User: I have a nanobody designed against S-protein homolog 17 from Brassicaceae.

Target: MKNLSIFMFVFSLCMFGHVSRARIRIANELKFKKNLWMRCYSKDDVLGPHIIPIGGHFLDYFGTNFWGTTRFMCTLRQGPNYIHYQSFTAFKLFSMEDHGGLWDWRAREDGIYLKKEGNKFIKNPVNMHKVYDWIN

Starting design: QVQLQESGGGLVQPGGSLRLSCAASGTLSFISQMGWYRQAPGKERELVASIDGKGRTAYAESVEGRFTISRDNVKNTLYLQMNSLKPEDTAMYYCRDFSGGSWGQGTQVTVSS

Predicted complex (target, then binder):
Amino acid sequence: MKNLSIFMFVFSLCMFGHVSRARIRIANELKFKKNLWMRCYSKDDVLGPHIIPIGGHFLDYFGTNFWGTTRFMCTLRQGPNYIHYQSFTAFKLFSMEDHGGLWDWRAREDGIYLKKEGNKFIKNPVNMHKVYDWIN
Amino acid sequence: QVQLQESGGGLVQPGGSLRLSCAASGTLSFISQMGWYRQAPGKERELVASIDGKGRTAYAESVEGRFTISRDNVKNTLYLQMNSLKPEDTAMYYCRDFSGGSWGQGTQVTVSS
């Protein structure tokens, strides 16, 4: 009984810790065999700089803080000498489903698209849609 | 500055494996991003895999699941493990240090039955 109760408590803590890990995905869906340059940062972490190959993606997992202040800013670059770019908020906690959710960014020729998936408890998906234009 | 030397290429049958190495001489930043490119005859060089200083990776769709990029910062060496090789993987393979823009001389990989 005591050992089972301790096991259930530890298992619960592992499950809650695992669920709190959010994800950022940045996919290169550019045409004409173009690579995608990226760099992201938050207060606690720097992602990249990184060059994402044709049809490839970058995926990173991170913990969200208990009070919901986790935020990532990203810059994406593409084209000749990486002159076309955009800088934007790539992750921010708006709702409970963002705790352990996925923000799925797609770099395309005409702009930057976002699809959101919630976590395993709250499935509030946001369908793929364009959010930003490139700055040329 | 940094000089890069690729090795490990060769002739292999379809479905085979090869492990490429890229030895770096000189100073690399531990944050330095590196990658493997390939160039088939009559084609432009294409990036197939990249790795940052913290070991995060990205792969071209054409090689994802078959190739694994890795680095050993103690030995100052970049690796590419290539499994399930196909004839379309035939190319000269180059490593590159993106922070310094350096290229290696290349190593030939030929996949044919």

How does it sit?

Model: It lies against the target's strands around H50, I51, I52 and F58. With the nanobody numbered sequentially, Q33 in CDR1 and S50 in CDR2 hydrogen-bond to target H50 and the target's I51 backbone, while F98 in CDR3 packs on that isoleucine. In CDR2, K54 and R56 form salt bridges with target D45, and R56 also with target D60. Framework L47 and E61 meet the loop around target P53 and I54.

All structures and outcomes here reflect a prediction model's view of the interface, not laboratory measurements.

User: What do the binder mutations Q33V and D52Q do?

Model: Q33 bonds to and packs on target H50 and I51, and D52 rests against that histidine. The design scores far below the start, with no reliable pose. Disturbing two neighbours of target H50 may be too much.

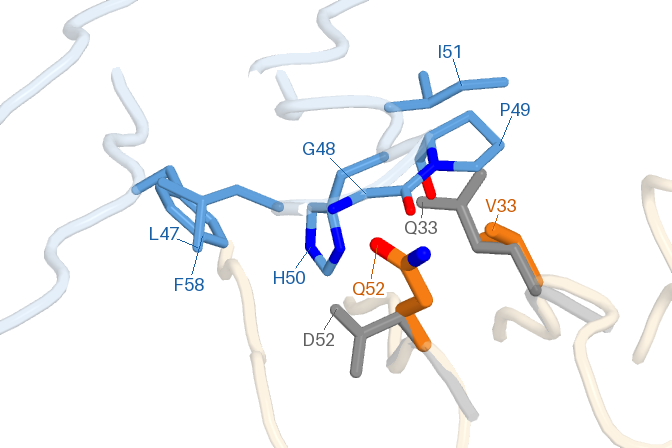
Q33V and D52Q overlaid on the starting pose near target H50 and I51, with old side chains gray, new ones orange and target residues blue. Dashes in these pictures mark polar contacts in a single prediction; the text goes by what most predictions agree on, which may be fewer bonds.

User: And Q33I with A58S?

Model: Q33 has the same contacts, and A58 in CDR2 packs on target I52. Predicted binding is improved, making this the current lead. I33 lies against target P49, H50 and I51. S58 keeps the packing and hydrogen-bonds to target H50 and the target's H57 backbone. Binder E46 gains a salt bridge with target K33, while S50 loses its histidine bond and L47 its contact with target I51. Nonpolar packing plus a small hydroxyl plausibly suits this surface, though neither mutation is isolated.

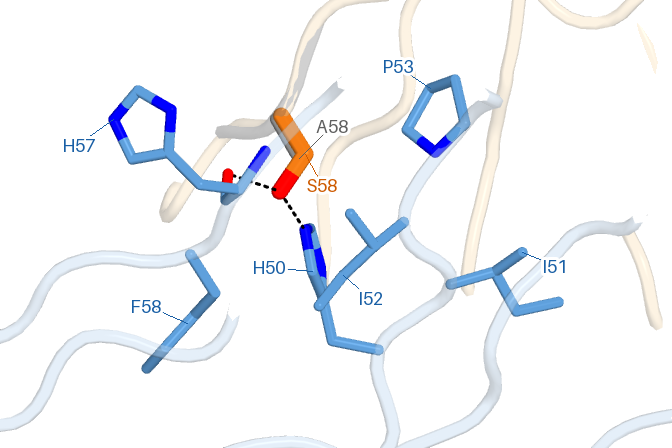
A58S beside target H50, I52 and H57.

User: What about I51P and S58P?

Model: Binder I51 has no steady contact, whereas S58 bonds to target H50 and H57. This scores far below the current lead and has no dependable pose. Prolines lack a backbone NH and may distort CDR2.

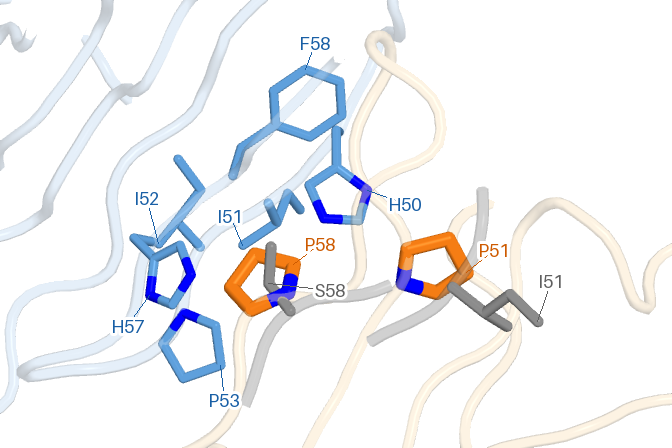
S58P and I51P overlaid on the lead's pose near target H50 and I52.

User: I51V and S58L, at the same positions?

Model: Again a residue without steady contact changes alongside the hydrogen-bonding serine. Predicted binding is sharply reduced, and the pose becomes uncertain. Leucine has no hydroxyl and may crowd the site.

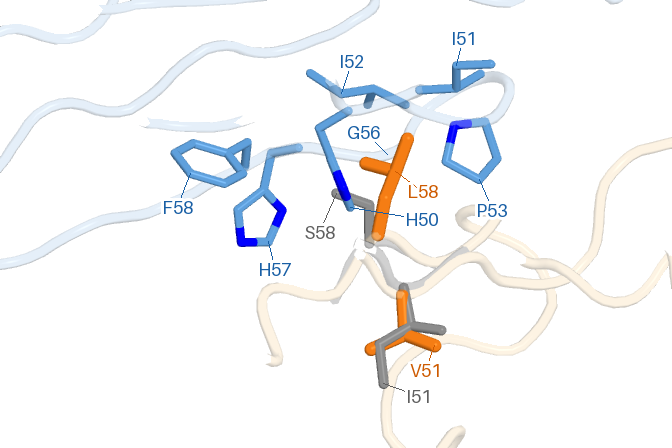
S58L and I51V overlaid on the lead's pose near target H50, I52 and H57.

User: How do S50G and T57I fare?

Model: S50 bonds to the target's I51 backbone, and T57 grazes target H50 and H57. The design scores below the current lead. I57 makes the same light contacts, but G50 only brushes target P53. I33 also stops packing on target H50, and R56 on target L47. The missing hydroxyl may loosen the interface.

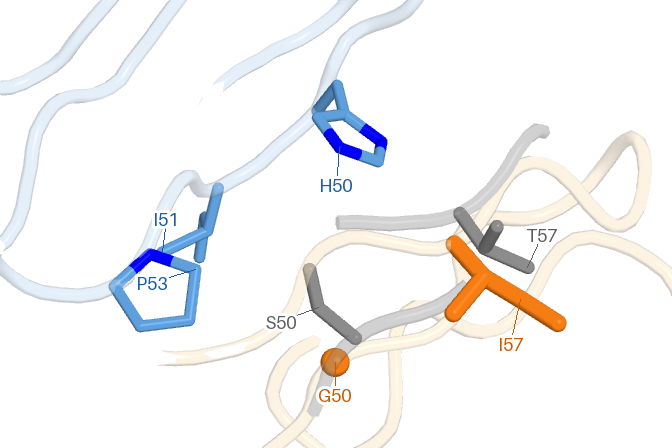
S50G and T57I near target H50, I51 and P53.

User: I33V with R56K?

Model: I33 covers target P49, H50 and I51. R56 packs on target L47 and F58 and bonds to the target's V46 backbone. Predicted binding is greatly reduced, with no convincing placement. Both replacements are smaller and may fall short of these partners.

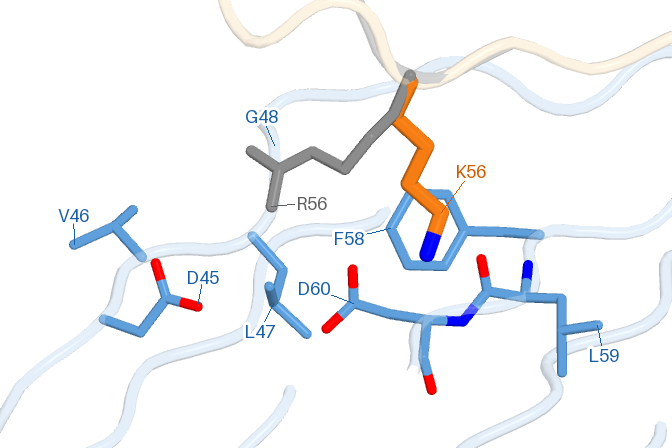
R56K overlaid on the lead's pose near target V46, L47 and F58.

User: D52S and F98I?

Model: D52 now only skims target G48, P49 and H50, while F98 packs on target I51. The pair scores far below the current lead, and no clear pose emerges. Isoleucine may cover less surface than the ring.

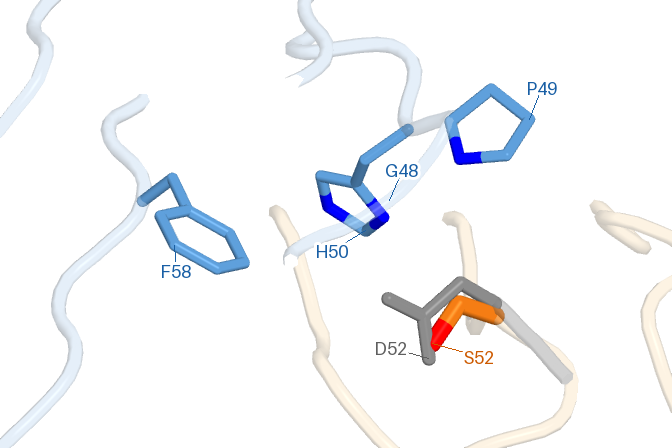
D52S overlaid on the lead's pose near target P49 and H50.

User: What happens with D52N and K54T?

Model: Both old residues touch lightly, D52 around target H50 and K54 at target V46. Predicted binding is heavily reduced and the pose is unresolved. Such faint contacts don't explain it, though the charges might support CDR2's shape.

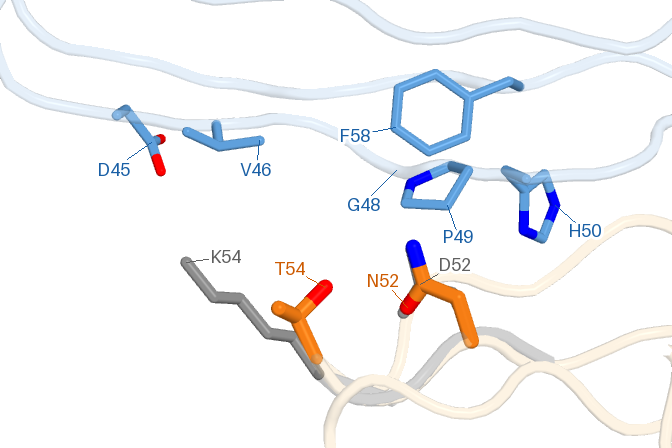
D52N and K54T overlaid on the lead's pose near target V46 and H50.

User: I31P and Y59W?

Model: I31 has no steady contact, and Y59 brushes target P53, G56 and H57. This scores far below the current lead. P31 also lacks contacts and W59 still grazes target P53 and G56, so the interface offers little explanation. Proline might strain CDR1.

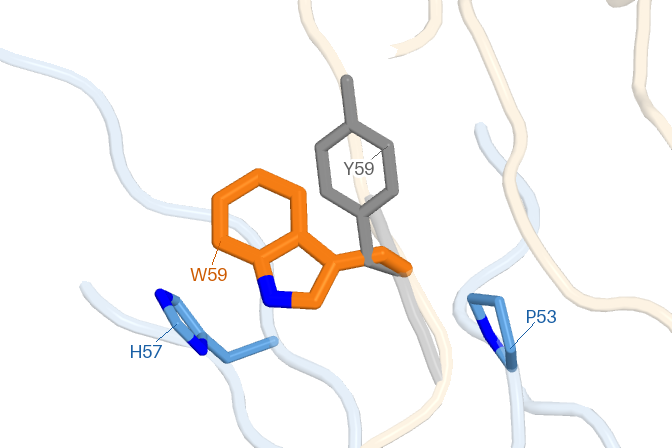
Y59W beside target P53 and H57.

User: What about T57S and S58T?

Model: T57 skims target H50 and H57, and S58 bonds to both. Predicted binding is much reduced. S57 only grazes target H50. T58 packs on target H50, I52 and F58, but trades serine's bonds for one to the target's I51 backbone. S50 and L47 recover their earlier contacts, while E46 loses its salt bridge and R56 its packing on target L47. The added methyl may shift the fit.

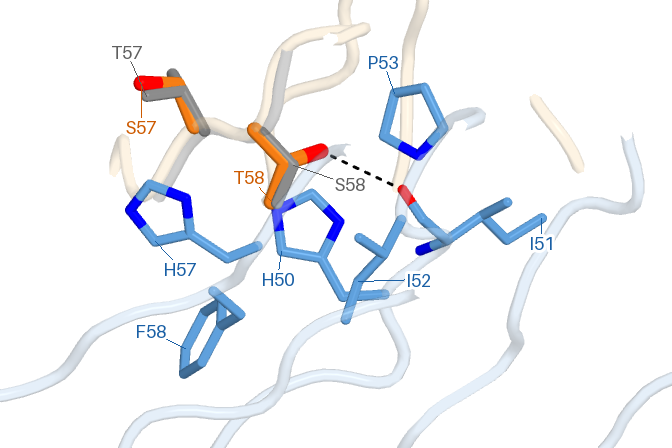
S58T and T57S near target H50, I52 and F58.

User: S50T and Y59R?

Model: S50 bonds to the target's I51 backbone, and Y59 lies lightly near target P53. Predicted binding is essentially unchanged, so the current lead stays. R59 remains peripheral. T50 keeps the backbone bond, packs on target I51 and bonds to target H50, which S58 lets go. The gains and losses may cancel.

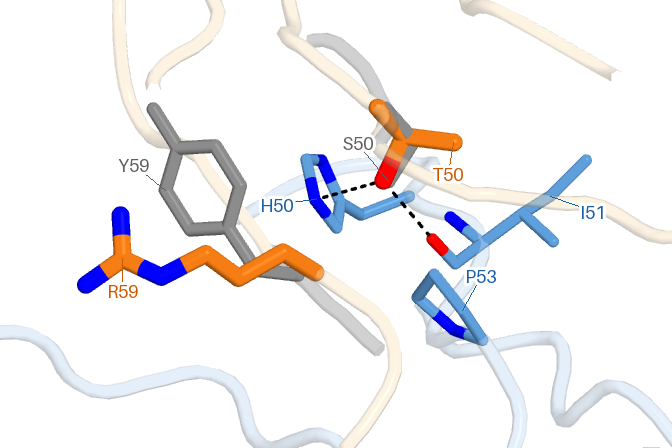
S50T and Y59R near target H50, I51 and P53.

User: S50V with S58F?

Model: These serines bond to the target's I51 backbone and to target H50 and H57, respectively. The design scores far below the current lead, without a trustworthy pose. Both hydroxyls disappear, and the ring is probably too bulky.

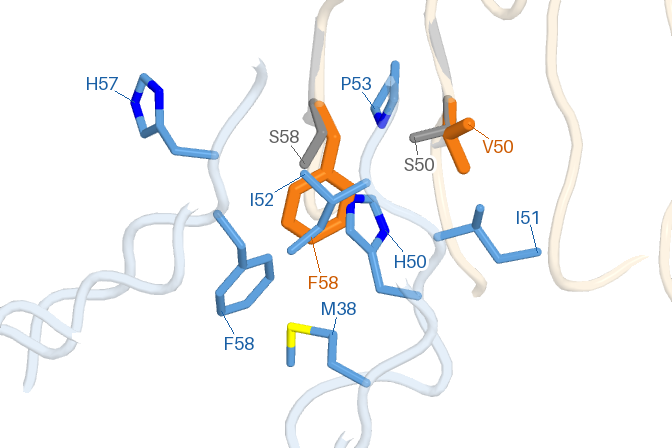
S58F and S50V overlaid on the lead's pose near target H50, I51 and I52.

User: L28I and G100R?

Model: Neither L28 in CDR1 nor G100 in CDR3 touches the target steadily. The design scores above the current lead and replaces it. The new residues make no steady contacts either, but K54 gains a bond to the target's V46 backbone. Any benefit is presumably indirect, perhaps through loop shape.

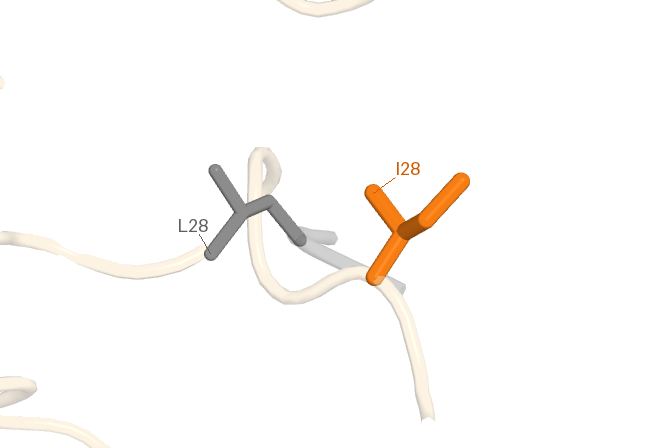
L28I, with no target residue close enough to draw.

User: From there, S50Q and F98Y?

Model: Both old residues engage target I51, S50 at its backbone and F98 by packing. Predicted binding is steeply reduced, with no settled pose. Glutamine may be too long, and tyrosine's hydroxyl may suit the nonpolar contact poorly.

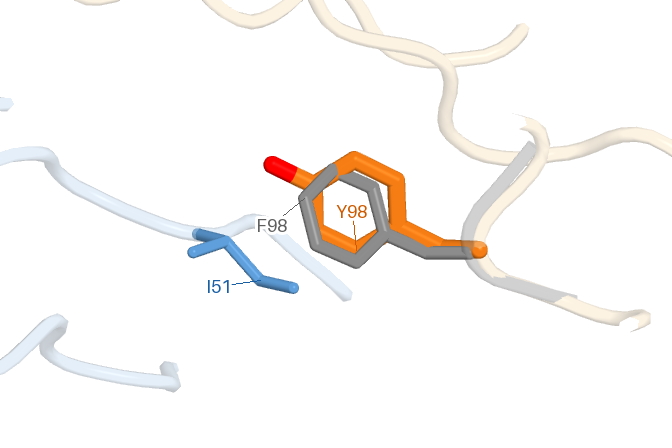
F98Y overlaid on the lead's pose beside target I51.

User: I51N and D52N?

Model: In the current lead, binder I51 grazes target H50 and D52 packs on it. This scores far below the lead and cannot be placed reliably. A polar residue at 51, which usually faces the nanobody core, might unsettle CDR2, as might losing the aspartate.

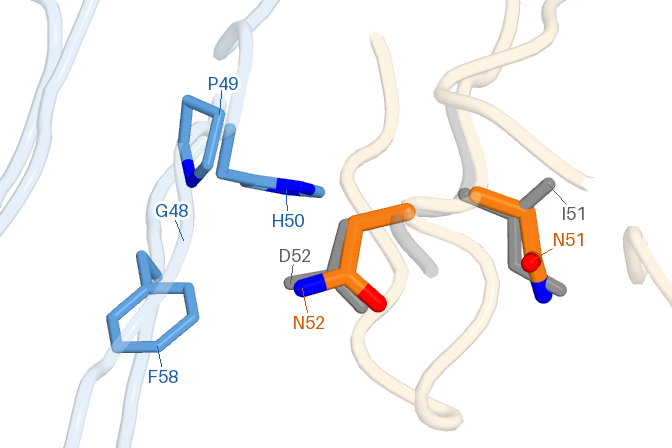
D52N and I51N overlaid on the lead's pose near target P49 and H50.

User: D52G and F98L?

Model: D52 rests on target H50, and F98 on target I51. Predicted binding is greatly reduced, and the pose is in doubt. Shrinking both side chains probably leaves those adjacent residues poorly covered.

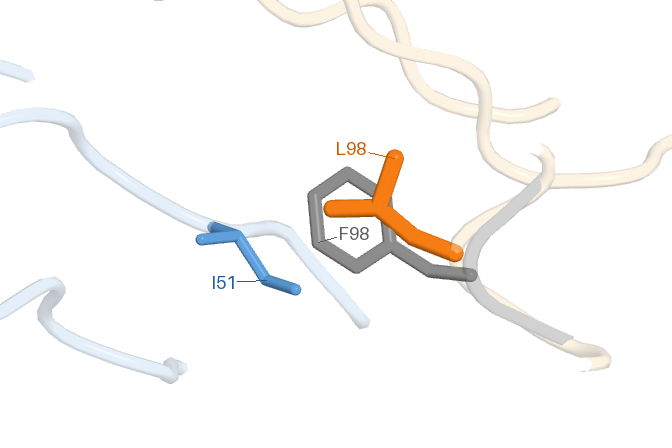
F98L overlaid on the lead's pose beside target I51.

User: R56T and Y59M?

Model: R56 here packs on target F58 and forms a salt bridge with target D60, while Y59 skims the stretch around target G56. The design scores far below the current lead, with no firm pose. Threonine has neither arginine's reach nor its charge, which may explain the drop.

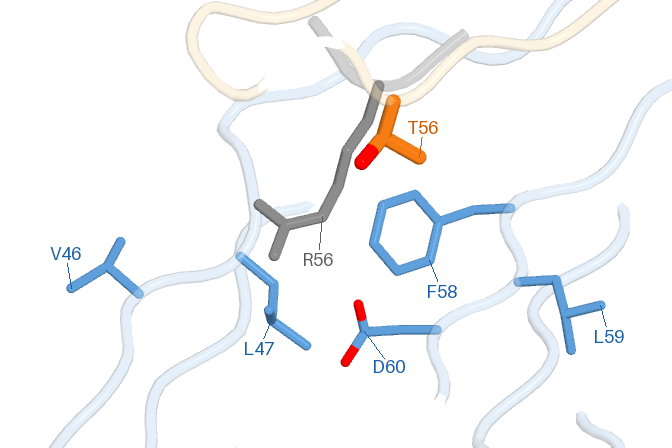
R56T near target F58 and D60.

User: Which design is best overall, and what does this target want?

Model: The best carries Q33I, A58S, L28I and G100R. It scores far above the start, with a confidently predicted interface.

Final design: QVQLQESGGGLVQPGGSLRLSCAASGTISFISIMGWYRQAPGKERELVASIDGKGRTSYAESVEGRFTISRDNVKNTLYLQMNSLKPEDTAMYYCRDFSRGSWGQGTQVTVSS

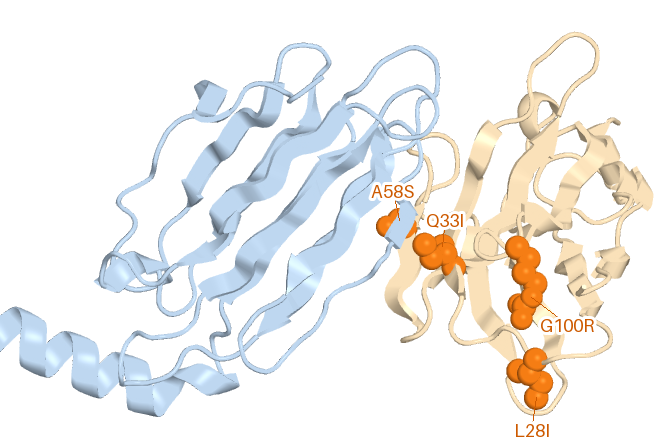
The final complex, with the target pale blue, the binder pale orange and side chains that differ from the start as orange spheres.

The predictions favor close coverage of target P49 through I52, using isoleucine at binder position 33, aspartate at 52 and phenylalanine at 98. They also favor small hydroxyl side chains: serine at 58 for target H50 and the H57 backbone, and serine or possibly threonine at 50 for the target's I51 backbone. On one flank, binder R56 reaches target F58 and D60, and K54 the target's V46 backbone. On the other, framework E46 pairs with target K33, L47 packs on target N35 and P53, and E61 bonds to the target's I54 backbone.

They disfavor bulk at binder positions 50 and 58, prolines in CDR1 or CDR2, valine at 33, and replacing D52, R56 or F98, even with similar residues. Because every mutation comes paired with another, these preferences remain inferences.